Client: The target is a winged helix-turn-helix domain-containing protein from an unclassified Nocardioides. Its site mixes nonpolar side chains with charges, mostly positive. How can a minibinder cover the greasy parts without leaving charged groups unpartnered?

Target sequence: MLEVQDIRIDPATRRAWKGGDEVVLSRKEFDLVHALISRAGDIVTRDELMRDVWHTTFWTSSKTIDVHLGWVRRKLGDDSRRPHLITTIRGQGLRFEKEAPATKV

Starting binder: PFYFESYDEAFDFAEEISKGMSKEEKEKLAKELLKIMKSHPEYKELAEEYEENGEDPIMGIAMFLYIKDDLEEEQQ

Computed backbone of the complex, before any changes:
């Protein structure tokens, strides 16, 4: 069981929760969250995500990652413009935040 | 060709263009766009994943809008 902020996942059962409410994630959505949350606080590069989640670079574009991120953010109640769970670090990758940002505006 | 720099930008546009559409119209549009995506090998798996999990047609329309420029390049 992995838990960061109010997100919990269980890799053994592939189940996820937001604030105690179960959230249904697809296979790739779960793998994306798992890859990020297991390295919470660290930047995970797009190349690492391609290898770890999609297990290939041949048919998968960077836009596929972005679409999955958008879906995950909506299911977890995050907002890409003012994220508190998953931050895009331009030119580097994605980071699952260990704590919500202090900024409120 | 019109394109979006981010998925969220495409989502905002999808919401705006579908604002006056009924639930049925939104679902029909998403299904038509999904069909187009499934015919292209680069995005077939993405389209199938949306089909299996997505219940919100706006998410599907946004998906298409975000990646559509790649579909045109792939045809070349």
């Amino acid at each position: 069981m992995l838990e960061v902020q109010d997100i919990r996942i269980d890799p053994a059962t592939r189940r996820a929760w937001k604030g105690g409410d179960e959230v249904v994630l697809s296979r790739k959505e779960f793998d994306l969250v798992h890859a990020l949350i297991s390295r919470a606080g660290d930047i995970v590069t797009r190349d690492e995500l391609m290898r770890d989640v999609w297990h290939t670079t041949f048919w998968t574009s960077s836009k596929t990652i972005d679409v999955h991120l958008g879906w995950v953010r909506r299911k977890l109640g995050d907002d890409s413009r003012r994220p508190h769970l998953i931050t895009t670090i331009r030119g580097q990758g994605l980071r699952f935040e260990k704590e919500a940002p202090a900024t409120k505006v | 060709p019109f394109y979006f720099e981010s998925y969220d930008e495409a989502f905002d546009f999808a919401e705006e263009i579908s604002k006056g559409m009924s639930k049925e119209e939104k679902e029909k549009l998403a299904k038509e766009l999904l069909k187009i995506m499934k015919s292209h090998p680069e995005y077939k798996e993405l389209a199938e994943e949306y089909e299996e999990n997505g219940e919100d047609p706006i998410m599907g329309i946004a998906m298409f809008l975000y990646i559509k420029d790649d579909l045109e390049e792939e045809q070349q």

Consultant: That calls for matching shape and polarity together. All structures and binding outcomes here are computed, with no measured affinities behind them. Each design modifies the binder and is compared with the working design, the best up to that point.

Client: What do Y7F, L46E and E49Q do to the starting binder?

Consultant: They are predicted to diminish binding. Phe7 lacks the hydroxyl that bonded to the target's Trp71, Glu46 gives up leucine's packing on target Val67 and Trp71, and Gln49 leaves target Lys28. Putting a charge beside that nonpolar patch may be costly.

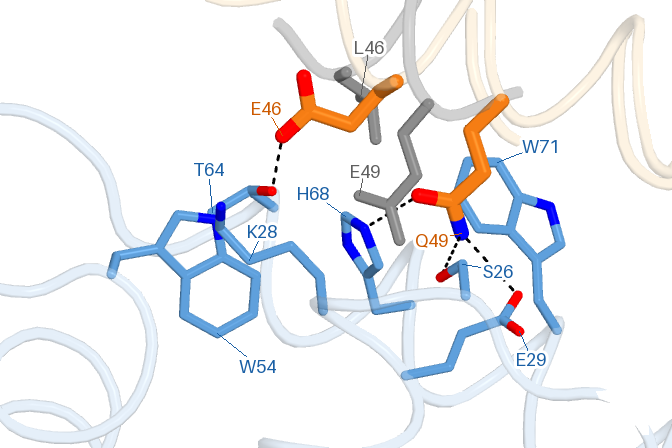
E49Q and L46E (old side chains gray, new orange) near the target's Lys28, Thr64, His68 and Trp71 (blue). In every panel, a dashed line is a polar contact in that particular model; the text follows the consensus of the predictions, so the two can differ.

Client: And Y7F, E42V, N53Q and M63R?

Consultant: This design is predicted to bind worse, and has no reliable placement on the target. Arginine replaces a methionine that lay against target Val67 and Trp71, plausibly a poor spot for charge, but its contacts are unknown.

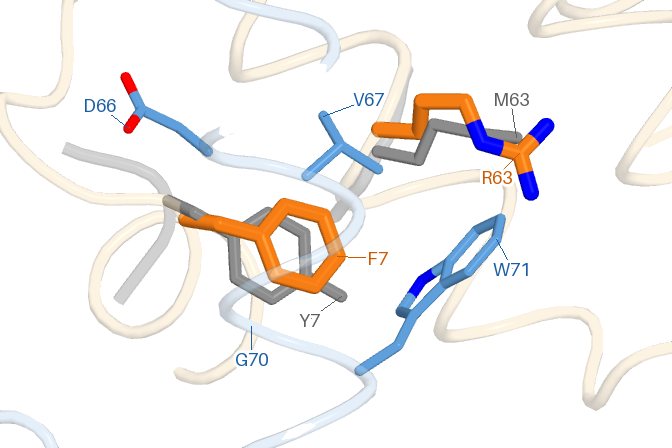
Y7F and M63R with target Val67, Gly70 and Trp71.

Client: What about F11Y, D12Y and D70T?

Consultant: Predicted binding hardly changes. Tyr11 rests on target Arg74 as phenylalanine did. Tyr12 and Thr70 keep packing but lose salt bridges to target Arg81 and Lys63, respectively. The binder's Asp69 now pairs with Lys63, perhaps compensating.

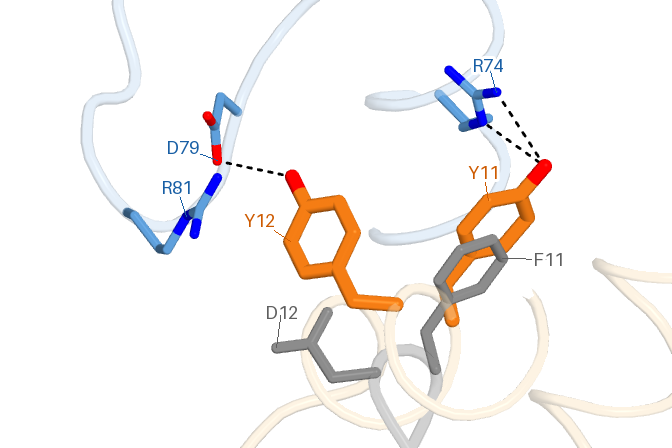
D12Y and F11Y with target Arg74 and Arg81.

Client: How do E42P and E49W fare?

Consultant: The modelled interface deteriorates. Position 42 is marginal either way. Trp49 lies against target Lys28, Trp54, Thr64 and His68 but loses glutamate's hydrogen bonds to target Ser26 and His68, suggesting that bulk cannot replace polar pairing here.

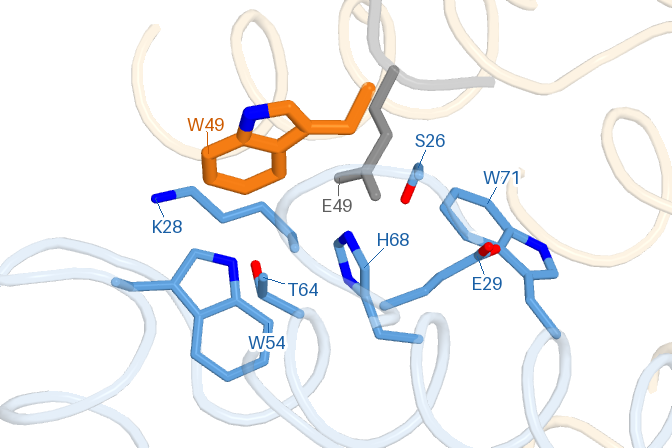
E49W with target Lys28, Trp54 and His68.

Client: E9D and E49D?

Consultant: The pair is predicted to boost binding and enters the working design. Asp49 loses target Ser26, keeps the His68 hydrogen bond and forms a salt bridge with target Lys28, so the shorter acid may fit better. The binder's Asn53 now bonds to target Glu29 and Lys75. Position 9 has no persistent contact before or after.

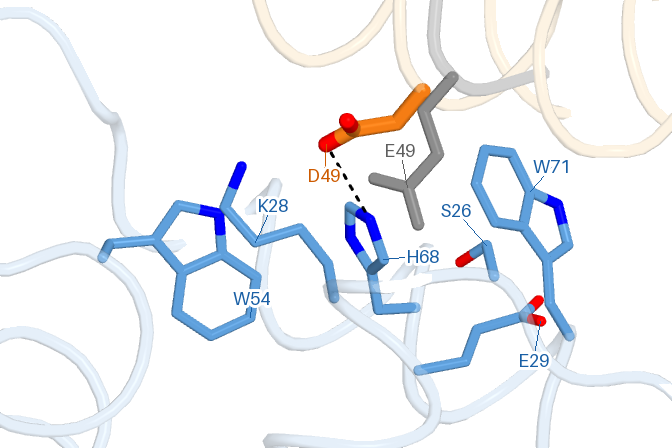
E49D with target Lys28, His68 and Trp71.

Client: What follows from D8S, E45D, L46I and Y50F?

Consultant: Binding is predicted to be worse. Ser8 loses the salt bridge to target Arg74, and Asp45, perhaps too short, no longer holds target Lys28 or Thr60. Branched Ile46 trades target Trp71 for His68, while Phe50 stays on Trp71.

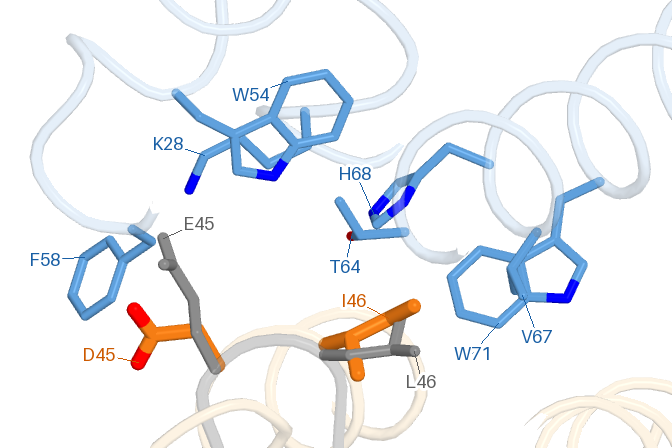
L46I and E45D with target Lys28, Val67 and Trp71.

Client: Consider Y7F, N53F and I67A.

Consultant: These are predicted to diminish binding. Phe7 retains its packing but not the hydrogen bond to target Trp71. Phe53 cannot bond to target Glu29 and Lys75, and little Ala67 scarcely reaches target Lys63. Any of these losses could contribute.

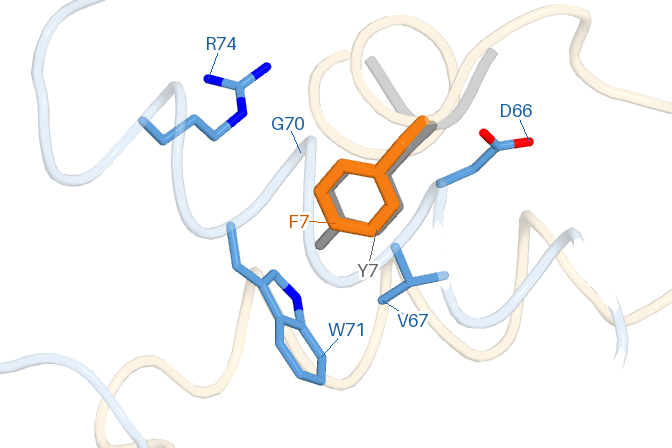
Y7F with target Val67, Gly70 and Trp71.

Client: And Y7L, M63L and D70E?

Consultant: Here the modelled interface deteriorates. Leu7 gives up target Gly70 and the Trp71 hydrogen bond, and Leu63 comes off Trp71. Glu70 exchanges the salt bridge with target Lys63 for hydrogen bonds to target Ser61 and Ser62.

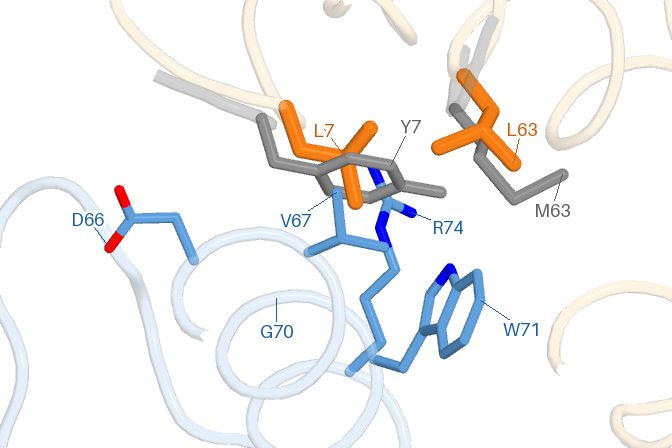
Y7L and M63L with target Val67, Gly70 and Trp71.

Client: What happens with E45W, D49V, E52L and Y66S?

Consultant: The design is predicted to bind far worse, with no dependable docked position. It removes both acids that paired with target Lys28, plus the ring that covered target Lys63, Asp66 and Val67. Losing these anchors together is a plausible cause.

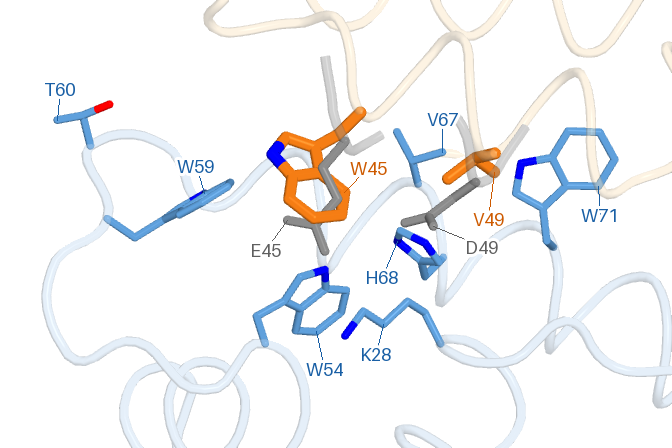
D49V and E45W with target Lys28, His68 and Trp71.

Client: M37I and E55Y?

Consultant: The modelled interface rates about the same. Neither position holds a lasting contact, before or after. The binder's Asp49 loses its salt bridge to target Lys28 without evident cost.

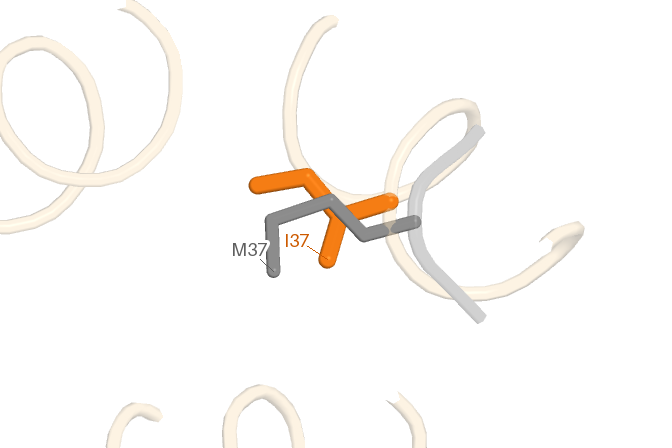
M37I, with no target residue near enough to draw.

Client: How about F11L, Y43H and M63T?

Consultant: They are predicted to diminish binding. His43, shorter than tyrosine, loses the hydrogen bond to target Ser61. Leu11 still touches target Arg74, though the binder's Asp8 no longer pairs with it. Thr63 keeps its packing and adds a hydrogen bond to target Trp71, apparently not enough to compensate.

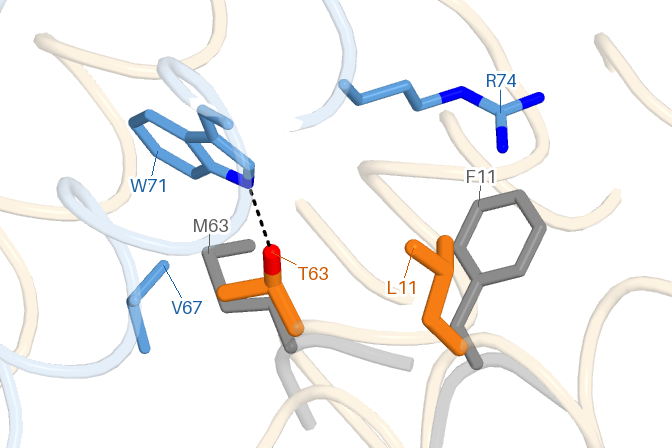
M63T and F11L with target Val67, Trp71 and Arg74.

Client: What do H40S, G54K, E55Y and F64Y bring?

Consultant: The modelled interface improves, and all four join the working design. Where glutamate had no steady partner, Tyr55 packs against target Trp71 and Lys75 and hydrogen-bonds to target Glu29 and Lys75. The other three make no regular contact. Since E55Y gave no gain alongside M37I, a companion, perhaps neighboring Lys54, may help position the ring.

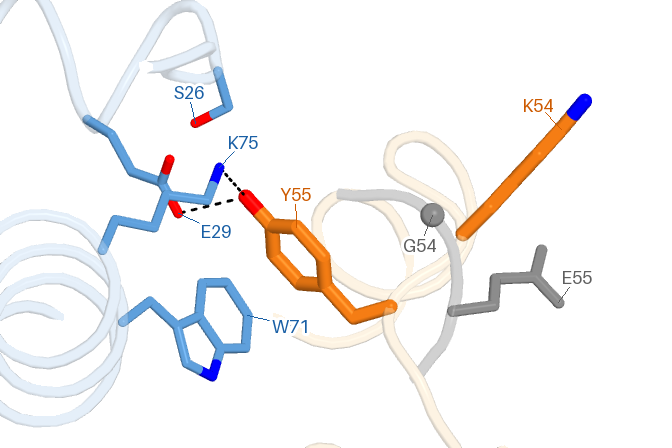
E55Y and G54K with target Glu29, Trp71 and Lys75.

Client: And L46M, Y50W, M63W and D70E?

Consultant: Predicted binding is far worse. Met46, Trp50 and Trp63 all still touch target Trp71, so the contacts explain this poorly, although crowding is possible. Glu70 loses the salt bridge to target Lys63, and the binder's Asp9 loses one it had acquired with target Arg81.

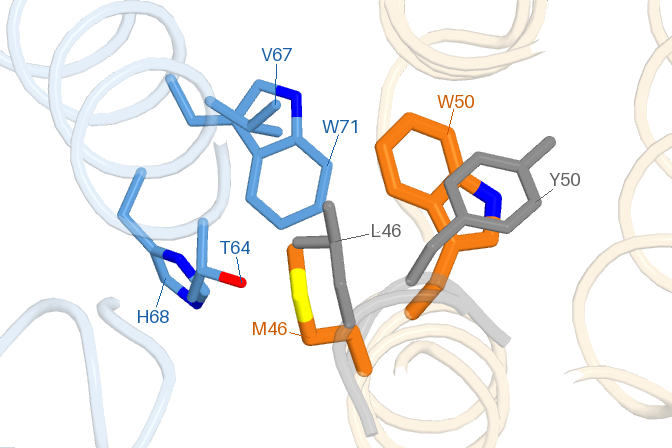
L46M and Y50W with target Val67, His68 and Trp71.

Client: What of S6A, F11Y and E73K?

Consultant: This set is predicted to boost binding and is carried into the working design. Ala6 drops a hydrogen bond to target Ser80, Tyr11 stays on target Arg74, and position 73 remains unengaged. The binder's Glu42 gains packing on target Trp59, but the contacts offer no clear explanation.

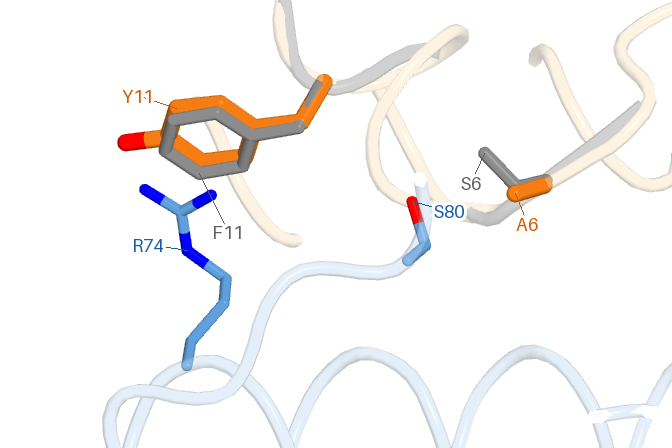
F11Y and S6A with target Arg74 and Ser80.

Client: E52M and M63L?

Consultant: Predicted binding is essentially level, so neither is kept. Position 52 stays out of contact. Leu63 holds target Val67 but lets go of Trp71, suggesting that this particular contact is dispensable.

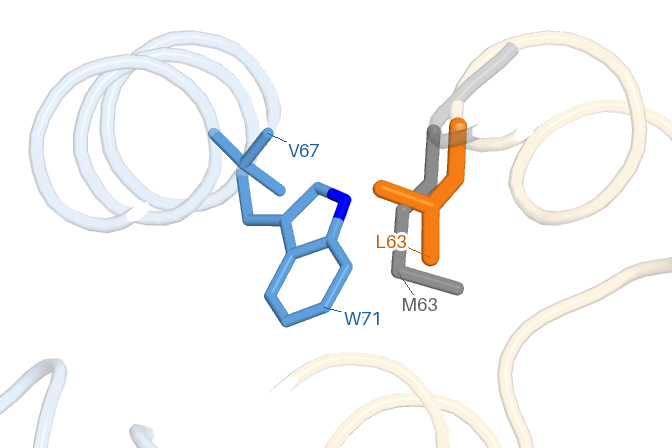
M63L with target Val67 and Trp71.

Client: How do D9V, L46Y and Y55E behave?

Consultant: The binder is predicted to bind worse, and it shifts on the target. Val9 loses the salt bridge to target Arg81, and Glu55 loses all of tyrosine's contacts. Tyr46 leaves target Trp71 for Lys63 and Thr64, perhaps because its ring is too large for leucine's place.

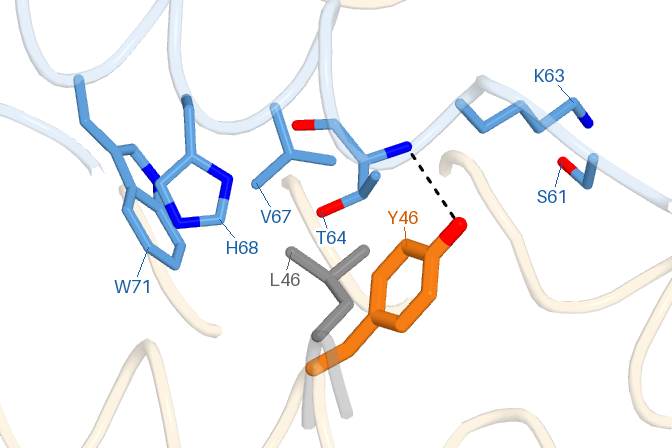
L46Y with target Lys63, Thr64, Val67 and Trp71.

Client: And Y7L, Y11W and E52K?

Consultant: The modelled interface deteriorates. Leu7 retains only target Val67, losing Gly70 and Trp71, and the binder's Asp8 loses contacts with target Ser80. Trp11 still lies on target Arg74, while Lys52 finds no steady partner.

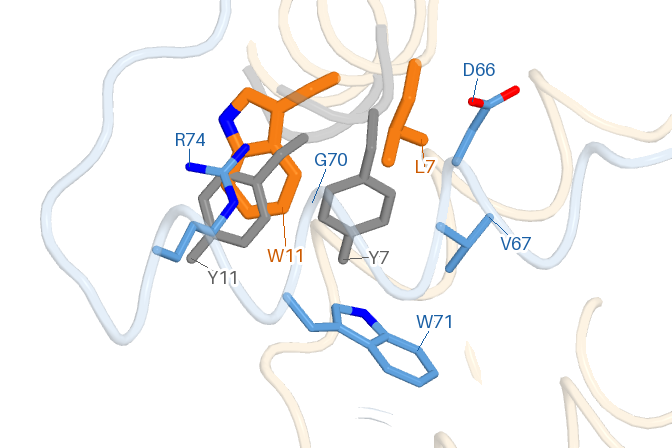
Y7L and Y11W with target Val67, Trp71 and Arg74.

Client: Which design is best overall?

Consultant: The one combining S6A, E9D, F11Y, H40S, E49D, G54K, E55Y, F64Y and E73K. It is predicted to bind far better than the start, with a confidently modelled interface.

Final binder: PFYFEAYDDAYDFAEEISKGMSKEEKEKLAKELLKIMKSSPEYKELAEDYEENKYDPIMGIAMYLYIKDDLEKEQQ

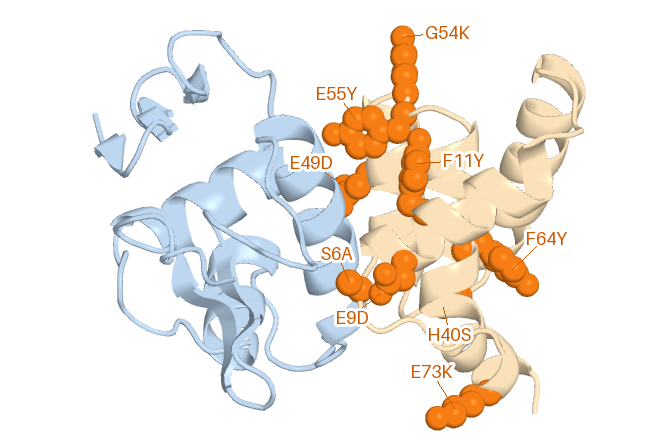
The final complex, target pale blue and binder pale orange, with substituted side chains as orange spheres.

Client: So what does this target want?

Consultant: The predictions favor close nonpolar packing around the target's Val67 and Trp71, supplied by the binder's Tyr7, Leu46, Tyr50, Met59 and Met63, with leucine tolerated at 63. Binder tyrosines at 7, 43, 55 and 66 both pack and hydrogen-bond, bonding to target Trp71, Ser61, Glu29 with Lys75, and Asp66, respectively. An aromatic ring at binder position 11 covers target Arg74.

Around that core, they favor binder acids: Asp8 for target Arg74, Asp9 and Asp12 for Arg81, Glu45 for Lys28, Asp70 for Lys63, and a short Asp49 bonding to His68.

They disfavor replacing the binder's Tyr7 or Leu46, putting charge or extra bulk in the core, and making position 49 nonpolar. Because substitutions always come in groups, each single-position preference remains an inference.